Minibinder design against ribosomal-protein-serine acetyltransferase

The target is a ribosomal-protein-serine acetyltransferase from Alphaproteobacteria, possibly a single domain of it: MDDTKYNHGIEILIAAFYEAFDNRGGRTVQVDKLRDMFLPEAIVTRSTGIEVDTMTVDSFITPRMRMLSDGTLTDFHEWESGARTFLLRDIACCFSTYEKCGFHKVTPYDGRN

The starting design is a 64-residue minibinder: MILYFYAFPILLPDKGSAGIFGKKRKELKIVYLIEVEAKITEEEYDKLSEKILEKVKEALDELD

Structure prediction before any mutation:
Amino acid sequence: MDDTKYNHGIEILIAAFYEAFDNRGGRTVQVDKLRDMFLPEAIVTRSTGIEVDTMTVDSFITPRMRMLSDGTLTDFHEWESGARTFLLRDIACCFSTYEKCGFHKVTPYDGRN
Amino acid sequence: MILYFYAFPILLPDKGSAGIFGKKRKELKIVYLIEVEAKITEEEYDKLSEKILEKVKEALDELD
Repeated sequence: MDDTKYNHGIEILIAAFYEAFDNRGGRTVQVDKLRDMFLPEAIVTRSTGIEVDTMTVDSFITPRMRMLSDGTLTDFHEWESGARTFLLRDIACCFSTYEKCGFHKVTPYDGRN
Repeated sequence: MILYFYAFPILLPDKGSAGIFGKKRKELKIVYLIEVEAKITEEEYDKLSEKILEKVKEALDELD
């Protein structure tokens, strides 16, 4: 089987994933495009090295898009710095390293004070 | 150096006749997303990616 035939499509999908969070210049974040990239039953896991949280697609998307839309996080974007792709039967597992930049406003109600 | 990454387990569309009945199965879709927000070296990244591949494999076995 030619395992490399999906590489371009994977690159497009991941680039669109990072672009969905881009609010530079007041641009509207792409909530619907981001949600459509996932299977409805997909699970999102976040690890900080200390804590592991498991969430739904919507519980991953909604708080982040709120921050990017309500002035909390401005001129934000992420970009891929490297990628490795492994094939696991009918799944391509891509590890995508990234960098990010933006301006975070401290609010009195977010618990980071 | 601070290194952040996502693991994107992506469903491949090449499932035989599925393209005839399940157009969304023909498209690349994210089935898991793993976000790692940790300060790690490239060596630690290699080790973590191996662990994550094993977890993805376990999740695939649950679908069977």

The site includes two target strands, one running through Ala92 to Lys100 and the other through Ile43 to Ser47, along with nearby helices and loops. The binder lays a strand along each and rests a helix on the outer face of the target's sheet. Each variant carries mutations in the template, meaning the best binder so far. All structures are computed, as is every judgment of whether binding rises, falls or holds; nothing is measured.

Variant 1. In a word, the prediction for tyrosine 6 to phenylalanine is neutral. Binder Tyr6 lies against target Phe17, Tyr18 and Tyr98, with a backbone hydrogen bond to Ser96. Phe6 instead meets target Ile14, Phe17 and Ser96 and pairs with Cys94, just as binder Phe8 does in the template. The strand seems to slide by two residues, keeping a phenyl ring in the same spot. The starting design remains the template.

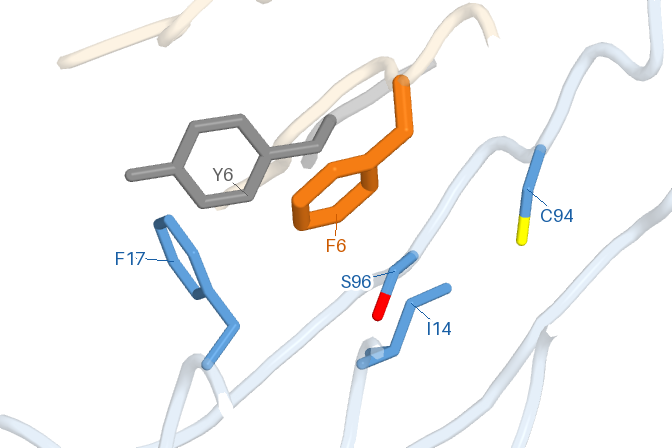
Tyrosine 6 to phenylalanine near target Ile14, Phe17, Cys94 and Ser96, with the old binder laid onto the new pose, the old side chain gray, the new one orange and target residues blue. The close-ups each come from a single predicted structure, whose polar contacts are dashed; the text counts only contacts that most of the models share.

Variant 2. Alanine 7 to arginine appears detrimental to predicted binding. Binder Ala7 touches target Phe95, whereas Arg7 finds no steady partner, and the neighboring Phe5 loses target Thr97. A long, charged side chain probably fits poorly where a methyl group meets an aromatic ring. Ala7 stays.

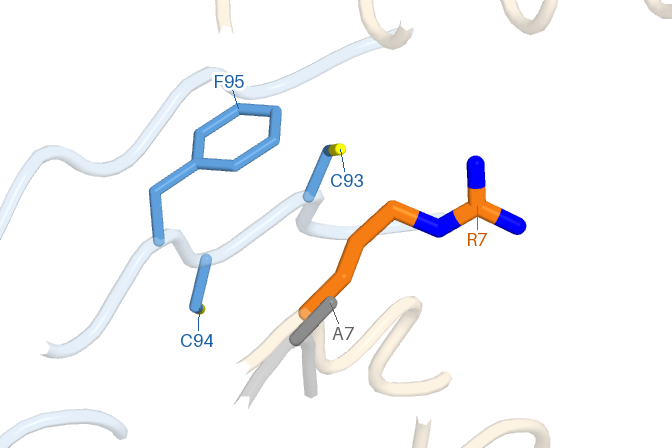
Alanine 7 to arginine, with target Cys93, Cys94 and Phe95.

Variant 3. As for phenylalanine 8 to leucine with glutamate 37 to lysine, the binder is expected to bind far worse. It cannot be placed reliably, so only the old contacts offer clues. Binder Phe8 nestles against target Ile14 and Phe17, a space leucine may underfill. Binder Glu37 forms a salt bridge with target Arg46, which lysine would repel. Either change could be responsible, and both are dropped.

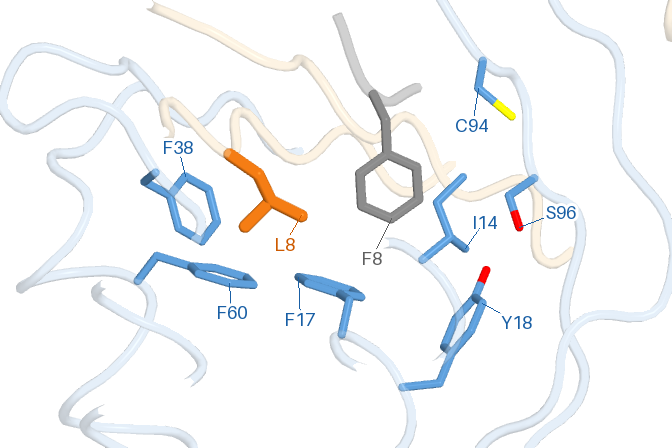
Phenylalanine 8 to leucine, laid onto the template's pose, with target Ile14, Phe17, Tyr18, Phe38 and Phe60.

Variant 4. With tyrosine 6 to lysine and lysine 29 to phenylalanine in place, the target is predicted to be engaged far more weakly than by the template. Again no trustworthy placement emerges. The pair removes the binder's ring beside target Phe17, Tyr18 and Tyr98, as well as its salt bridge from Lys29 to target Asp36. This variant cannot tell the two effects apart, and it is set aside.

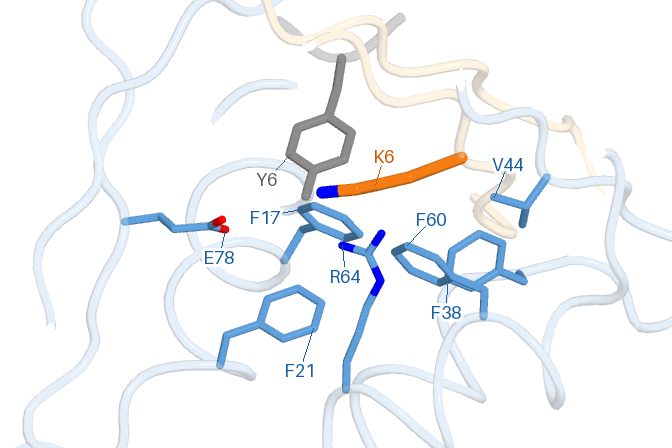
Tyrosine 6 to lysine, laid onto the template's pose, with target Phe17, Phe21, Phe60, Arg64 and Glu78.

Variant 5. The computed verdict on serine 49 to methionine, in a word, is better. Ser49, on the binder's helix, touches only target Phe95. Met49 keeps that contact and reaches target Arg84, although binder Tyr45 gives up its own hold on Arg84 and its hydrogen bond to the Phe95 backbone. A longer, nonpolar side chain likely covers the aromatic surface better than a small hydroxyl does. This becomes the template.

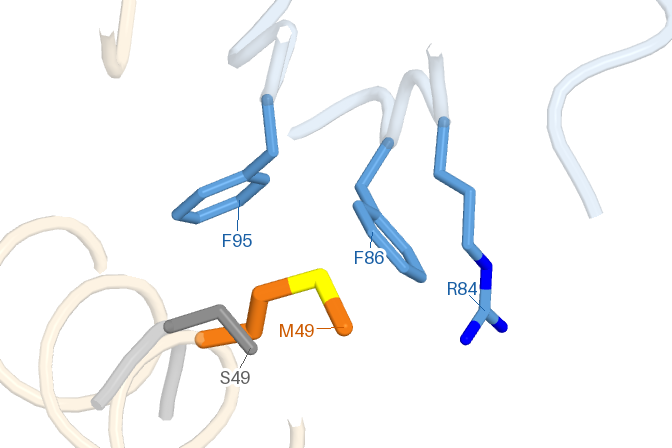
Serine 49 to methionine, with target Arg84, Phe86 and Phe95.

Variant 6. Tyrosine 6 to lysine with proline 9 to isoleucine appears beneficial to modelled binding. Binder Lys6 keeps the tyrosine's contacts with target Phe17, Tyr18 and Tyr98 and adds a hydrogen bond to Tyr98. Where Pro9 only grazes the target, Ile9 settles against Cys93, and isoleucine generally suits a strand much better than proline. The credit cannot be divided, but Lys6 is evidently acceptable here, which casts suspicion on Phe29 or the particular combination in variant 4. Both mutations enter the template.

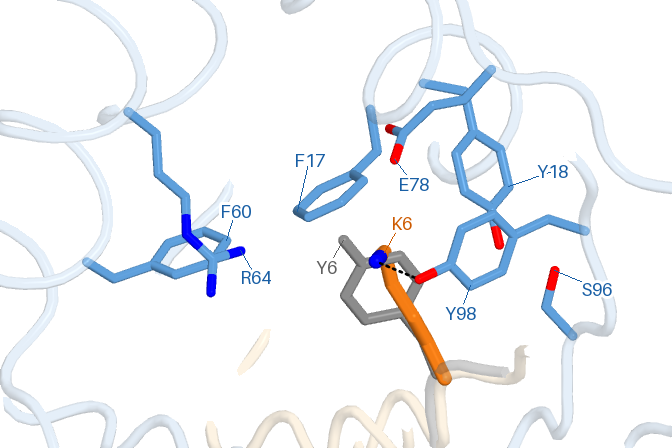
Tyrosine 6 to lysine, with target Phe17, Tyr18, Glu78, Ser96 and Tyr98.

Variant 7. As for phenylalanine 5 to valine with alanine 38 to glutamate, the binder is predicted to bind about as well as before. Binder Phe5 rests on target Thr97, which Val5 hardly reaches, and Glu38 lacks the contact that Ala38 makes with target Thr48. These contacts may be worth little, or their loss may be offset as binder Leu3 picks up Thr97. The template is unchanged.

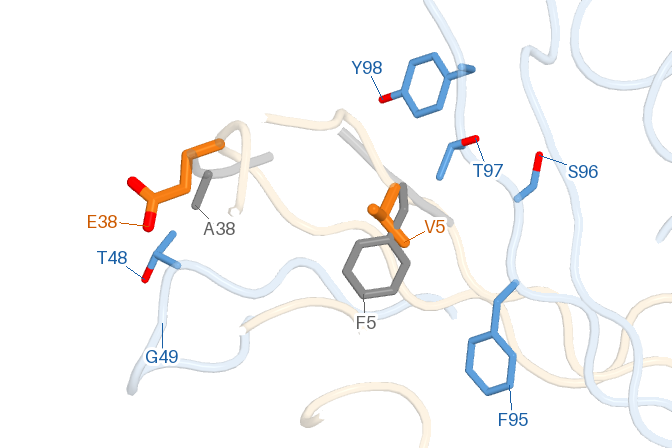
Phenylalanine 5 to valine and alanine 38 to glutamate, with target Thr48, Gly49, Ser96, Thr97 and Tyr98.

Variant 8. With tyrosine 4 to lysine and phenylalanine 5 to valine in place, the target is engaged better than by the template, according to the prediction. Binder Lys4 retains the tyrosine's backbone pairing with target Tyr98, lies along Lys100 and forms a salt bridge with Glu99. Val5 now touches both target Phe95 and Thr97, and binder Lys6 gains a salt bridge with target Glu78. Charge pairing is a plausible source of the gain, though neither mutation is tested alone. Both are carried forward.

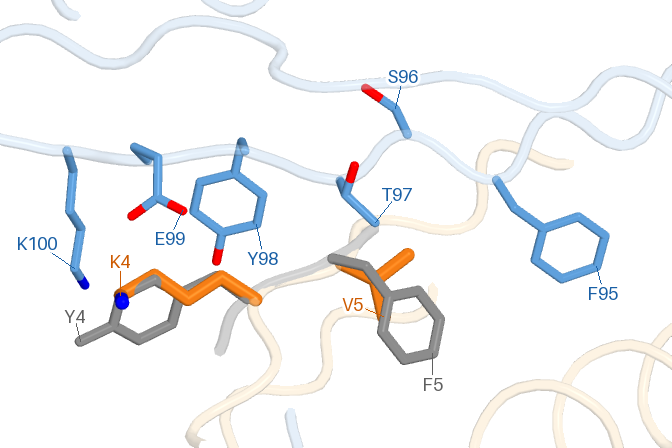
Tyrosine 4 to lysine and phenylalanine 5 to valine, with target Phe95, Thr97, Tyr98, Glu99 and Lys100.

Variant 9. Summed up briefly, the prediction for lysine 4 to aspartate with leucine 33 to lysine is much worse. Binder Asp4 keeps its backbone pairing but loses the salt bridge to target Glu99. Leu33 sits among target Phe17, Phe38, Val44 and Phe60, and Lys33 lets go of Phe38 and Phe60. Putting a charge in that hydrophobic pocket is probably costly, as may be the charge reversal beside Glu99. Neither is kept.

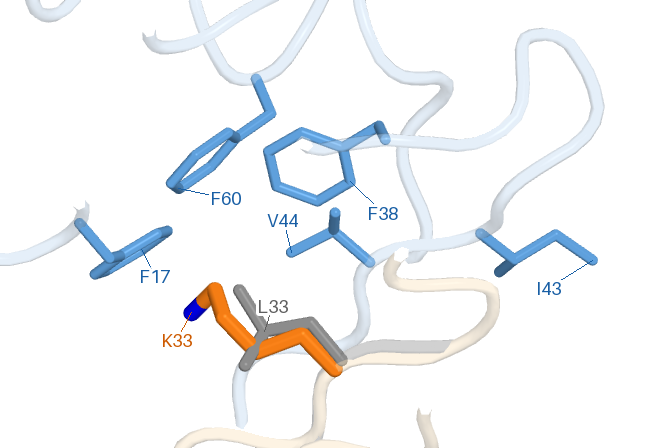
Leucine 33 to lysine, with target Phe17, Phe38, Ile43, Val44 and Phe60.

Variant 10. Isoleucine 2 to lysine with valine 56 to glycine appears harmful to computed binding. Binder position 2 has no lasting target contact in either form. Val56 leans on target Leu88 and Cys93, and Gly56 touches neither. Glycine is the likelier cause, since it removes nonpolar surface and tends to loosen a helix. The template stands.

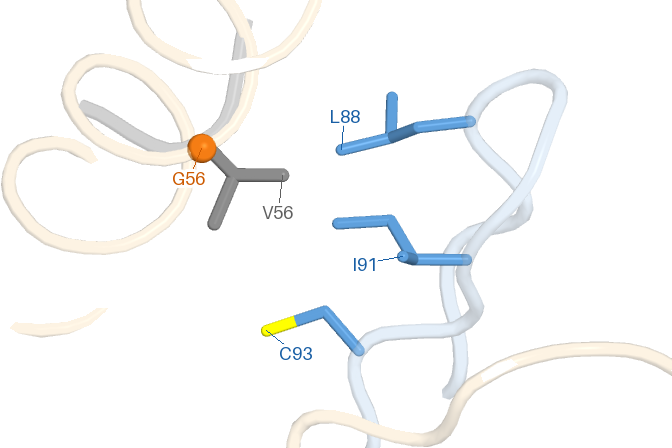
Valine 56 to glycine, with target Leu88, Ile91 and Cys93.

Variant 11. As for lysine 23 to arginine, the binder is expected to bind much as before. This binder loop position holds no steady contact with either side chain, and the charge is conserved. Binder Leu11 slips off target Ile91 at no evident cost. Lys23 stays.

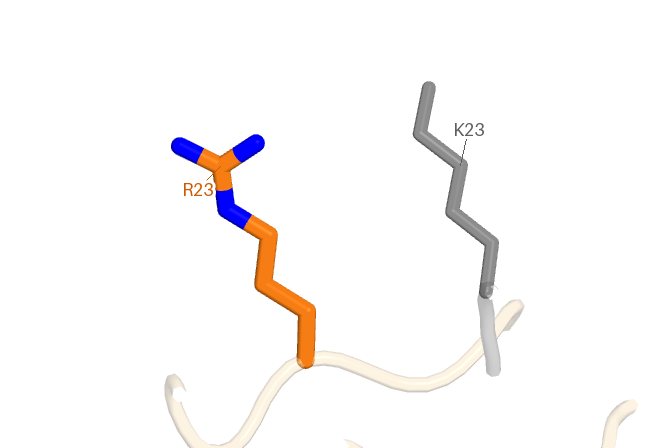
Lysine 23 to arginine, with the old binder laid onto the new pose and no target residue near enough to draw.

Variant 12. With isoleucine 52 to leucine and leucine 60 to proline in place, modelled engagement of the target is far poorer than the template's. Binder Ile52 touches target Phe95, while Leu60 covers target Leu88, Arg89 and Ile91 and hydrogen-bonds to Arg89 through its backbone. Both replacements lose contact, and the binder shifts on the target. Proline may disrupt the helix, but a contribution from Leu52 cannot be excluded. Both are discarded.

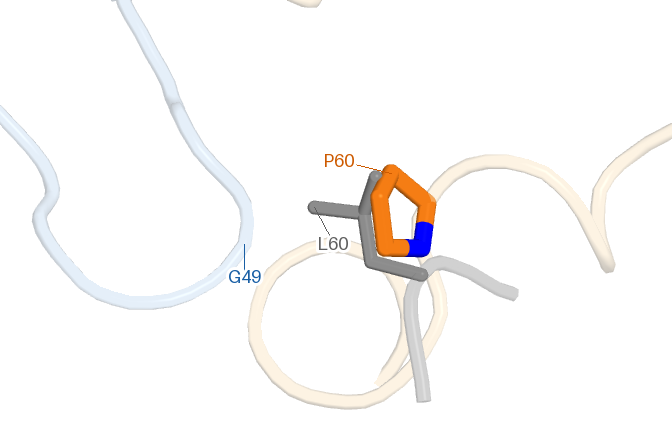
Leucine 60 to proline, with the old binder laid onto the new pose and target Gly49 drawn.

Variant 13. In a word, the forecast for leucine 60 to histidine with aspartate 64 to lysine is worse. Binder His60 trades the leucine's nonpolar contacts for a hydrogen bond to target Asp90. Binder Asp64 forms a salt bridge with target Arg89, whereas Lys64 brings a positive charge up to it. The new hydrogen bond apparently cannot repay the lost packing and the repulsion together. The template is retained.

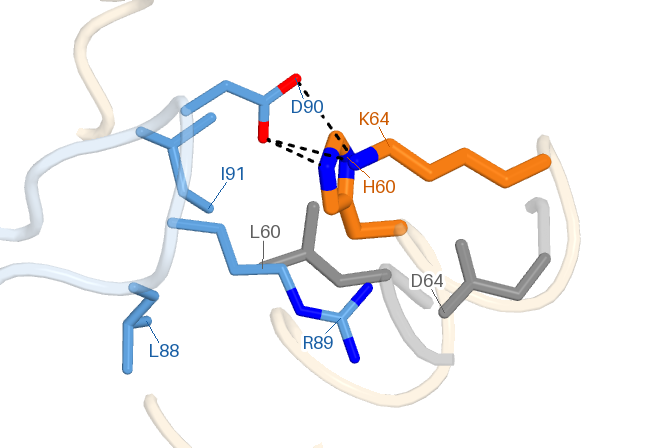
Leucine 60 to histidine and aspartate 64 to lysine, with target Leu88, Arg89, Asp90 and Ile91.

Variant 14. Leucine 63 to methionine appears inconsequential for predicted binding. Neither side chain, near the end of the binder's helix, holds on to the target, so swapping one nonpolar residue for another presumably changes little. Leu63 stays.

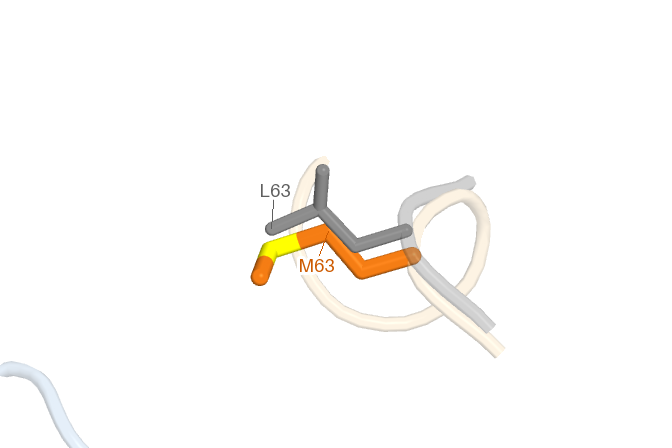
Leucine 63 to methionine, with no target residue near enough to draw.

Variant 15. As for lysine 6 to tyrosine with leucine 33 to tyrosine, the binder ends up binding far worse in the model. Binder Tyr6 keeps the lysine's aromatic neighbors but replaces the salt bridge to target Glu78 with a hydrogen bond. Tyr33 meets the same target residues as Leu33. Elsewhere, binder Ile9 loses target Cys93 and binder Ile30 loses target Phe17. These changes do not readily explain so large a drop. Neither mutation is adopted.

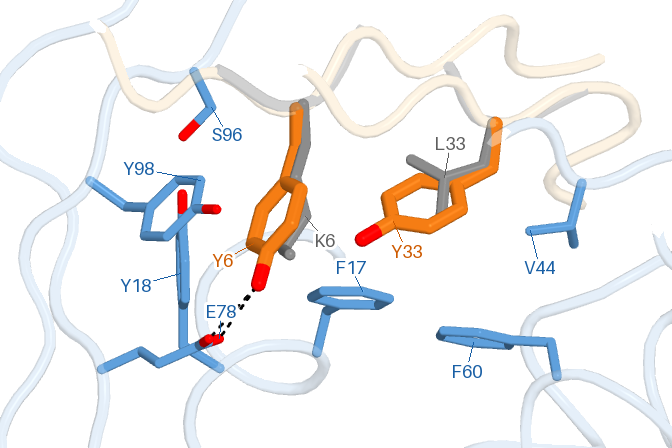
Lysine 6 to tyrosine and leucine 33 to tyrosine, with target Phe17, Tyr18, Val44, Phe60, Glu78 and Tyr98.

Variant 16. With leucine 53 to phenylalanine and leucine 60 to serine in place, the target is expected to be held much less well than by the template. Binder Leu53 fits against target Phe86, Cys93 and Phe95; Phe53 keeps Phe86 and gains Leu88 but leaves the other two. Ser60 hydrogen-bonds to target Arg89 but no longer covers Leu88 or Ile91. Both plausibly weaken the helix's hydrophobic seating, and both are dropped.

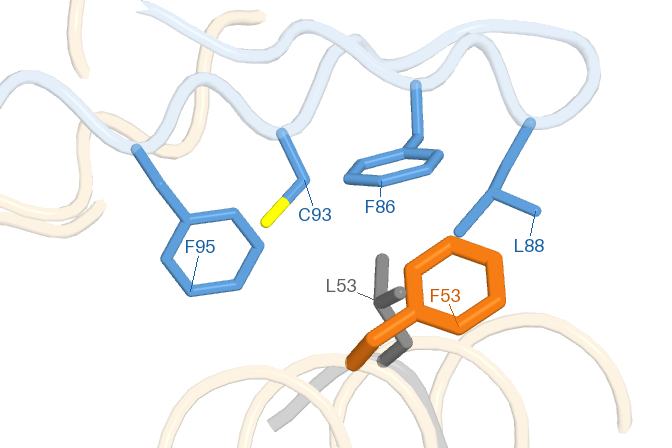
Leucine 53 to phenylalanine, with target Phe86, Leu88, Cys93 and Phe95.

Variant 17. The one-word prediction for leucine 3 to arginine is neutral. Binder Leu3 only brushes target Thr97, and Arg3 has no consistent partner. There seems to be little to lose at this end of the strand. Leu3 stays.

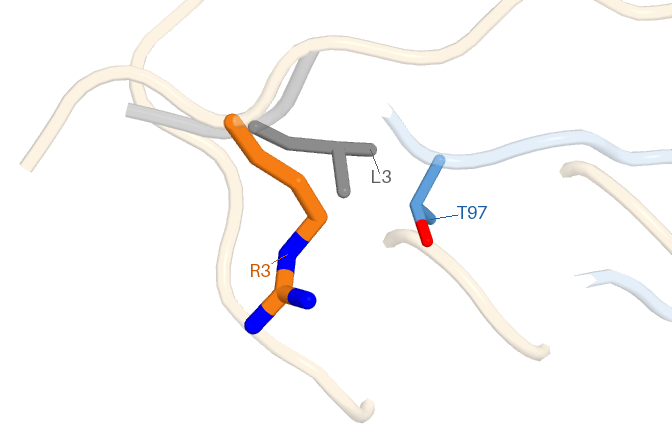
Leucine 3 to arginine, with target Thr97.

Variant 18. Isoleucine 10 to leucine appears to make no real difference to computed binding. Both binder side chains touch the target's own Ile10, and both residues pair with the backbone of target Ala92. Leucine trades contact with target Leu13 for Ala92, while binder Ile30 takes up Leu13, so the nonpolar coverage is probably equivalent. The template is unchanged.

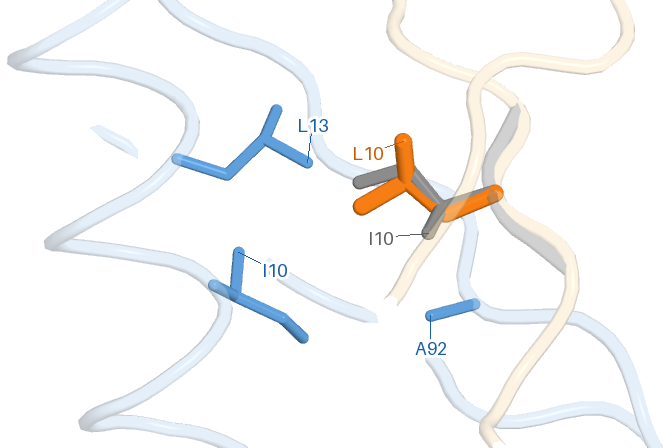
Binder isoleucine 10 to leucine, with target Ile10, Leu13 and Ala92.

Variant 19. As for leucine 11 to valine with leucine 33 to tyrosine, predicted binding stays about level. Binder Val11 still touches target Ile91, and Tyr33 keeps the leucine's contacts with target Phe17, Phe38, Val44 and Phe60. The pocket can apparently take a ring, which suggests that the drop in variant 15 comes from Tyr6 in this template or from the two tyrosines together. Neither mutation is carried forward.

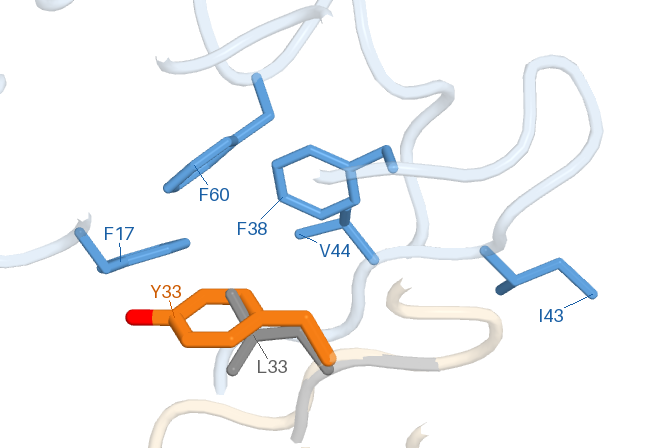
Leucine 33 to tyrosine, with target Phe17, Phe38, Ile43, Val44 and Phe60.

The best design overall is variant 8, which carries Lys4, Val5, Lys6, Ile9 and Met49. It has a confidently modelled interface and is predicted to bind far better than the start.

Its sequence is: MILKVKAFIILLPDKGSAGIFGKKRKELKIVYLIEVEAKITEEEYDKLMEKILEKVKEALDELD

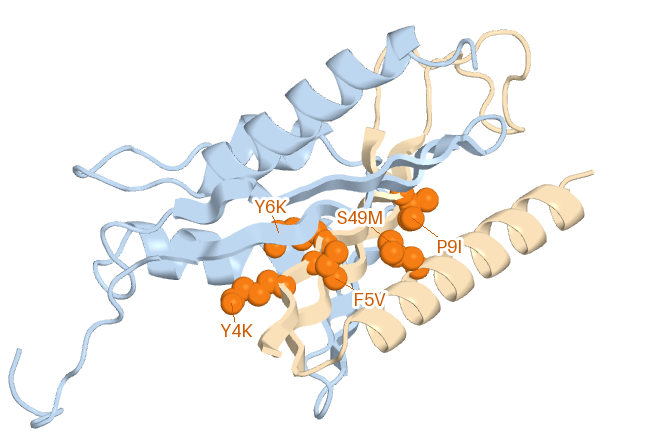
The whole final complex, with the target pale blue, the binder pale orange and side chains that differ from the start as orange spheres.

The predictions favor a binder that pairs its backbone with both target strands and fills the space between them with hydrophobic side chains. Binder Phe8 sits by target Ile14 and Phe17, position 10 takes isoleucine or leucine, and position 33 takes leucine or, in some settings, tyrosine. Over the target's Phe86, Leu88, Ile91, Cys93 and Phe95, they favor a small residue at binder position 7 and aliphatic side chains at 9, 49, 52, 53, 56 and 60.

Around this core, the favored design matches charges: binder Lys4 and Lys6 face target Glu99 and Glu78, binder Glu35 and Glu37 face target Arg46, and binder Asp64 faces target Arg89. Binder positions 3, 23 and 63 tolerate the swaps tried. The predictions argue against arginine at 7 and, on the weaker evidence of paired mutations, against reversing those charges, replacing Lys29 with phenylalanine, burying lysine at 33, or putting glycine, proline or polar residues at 56 or 60.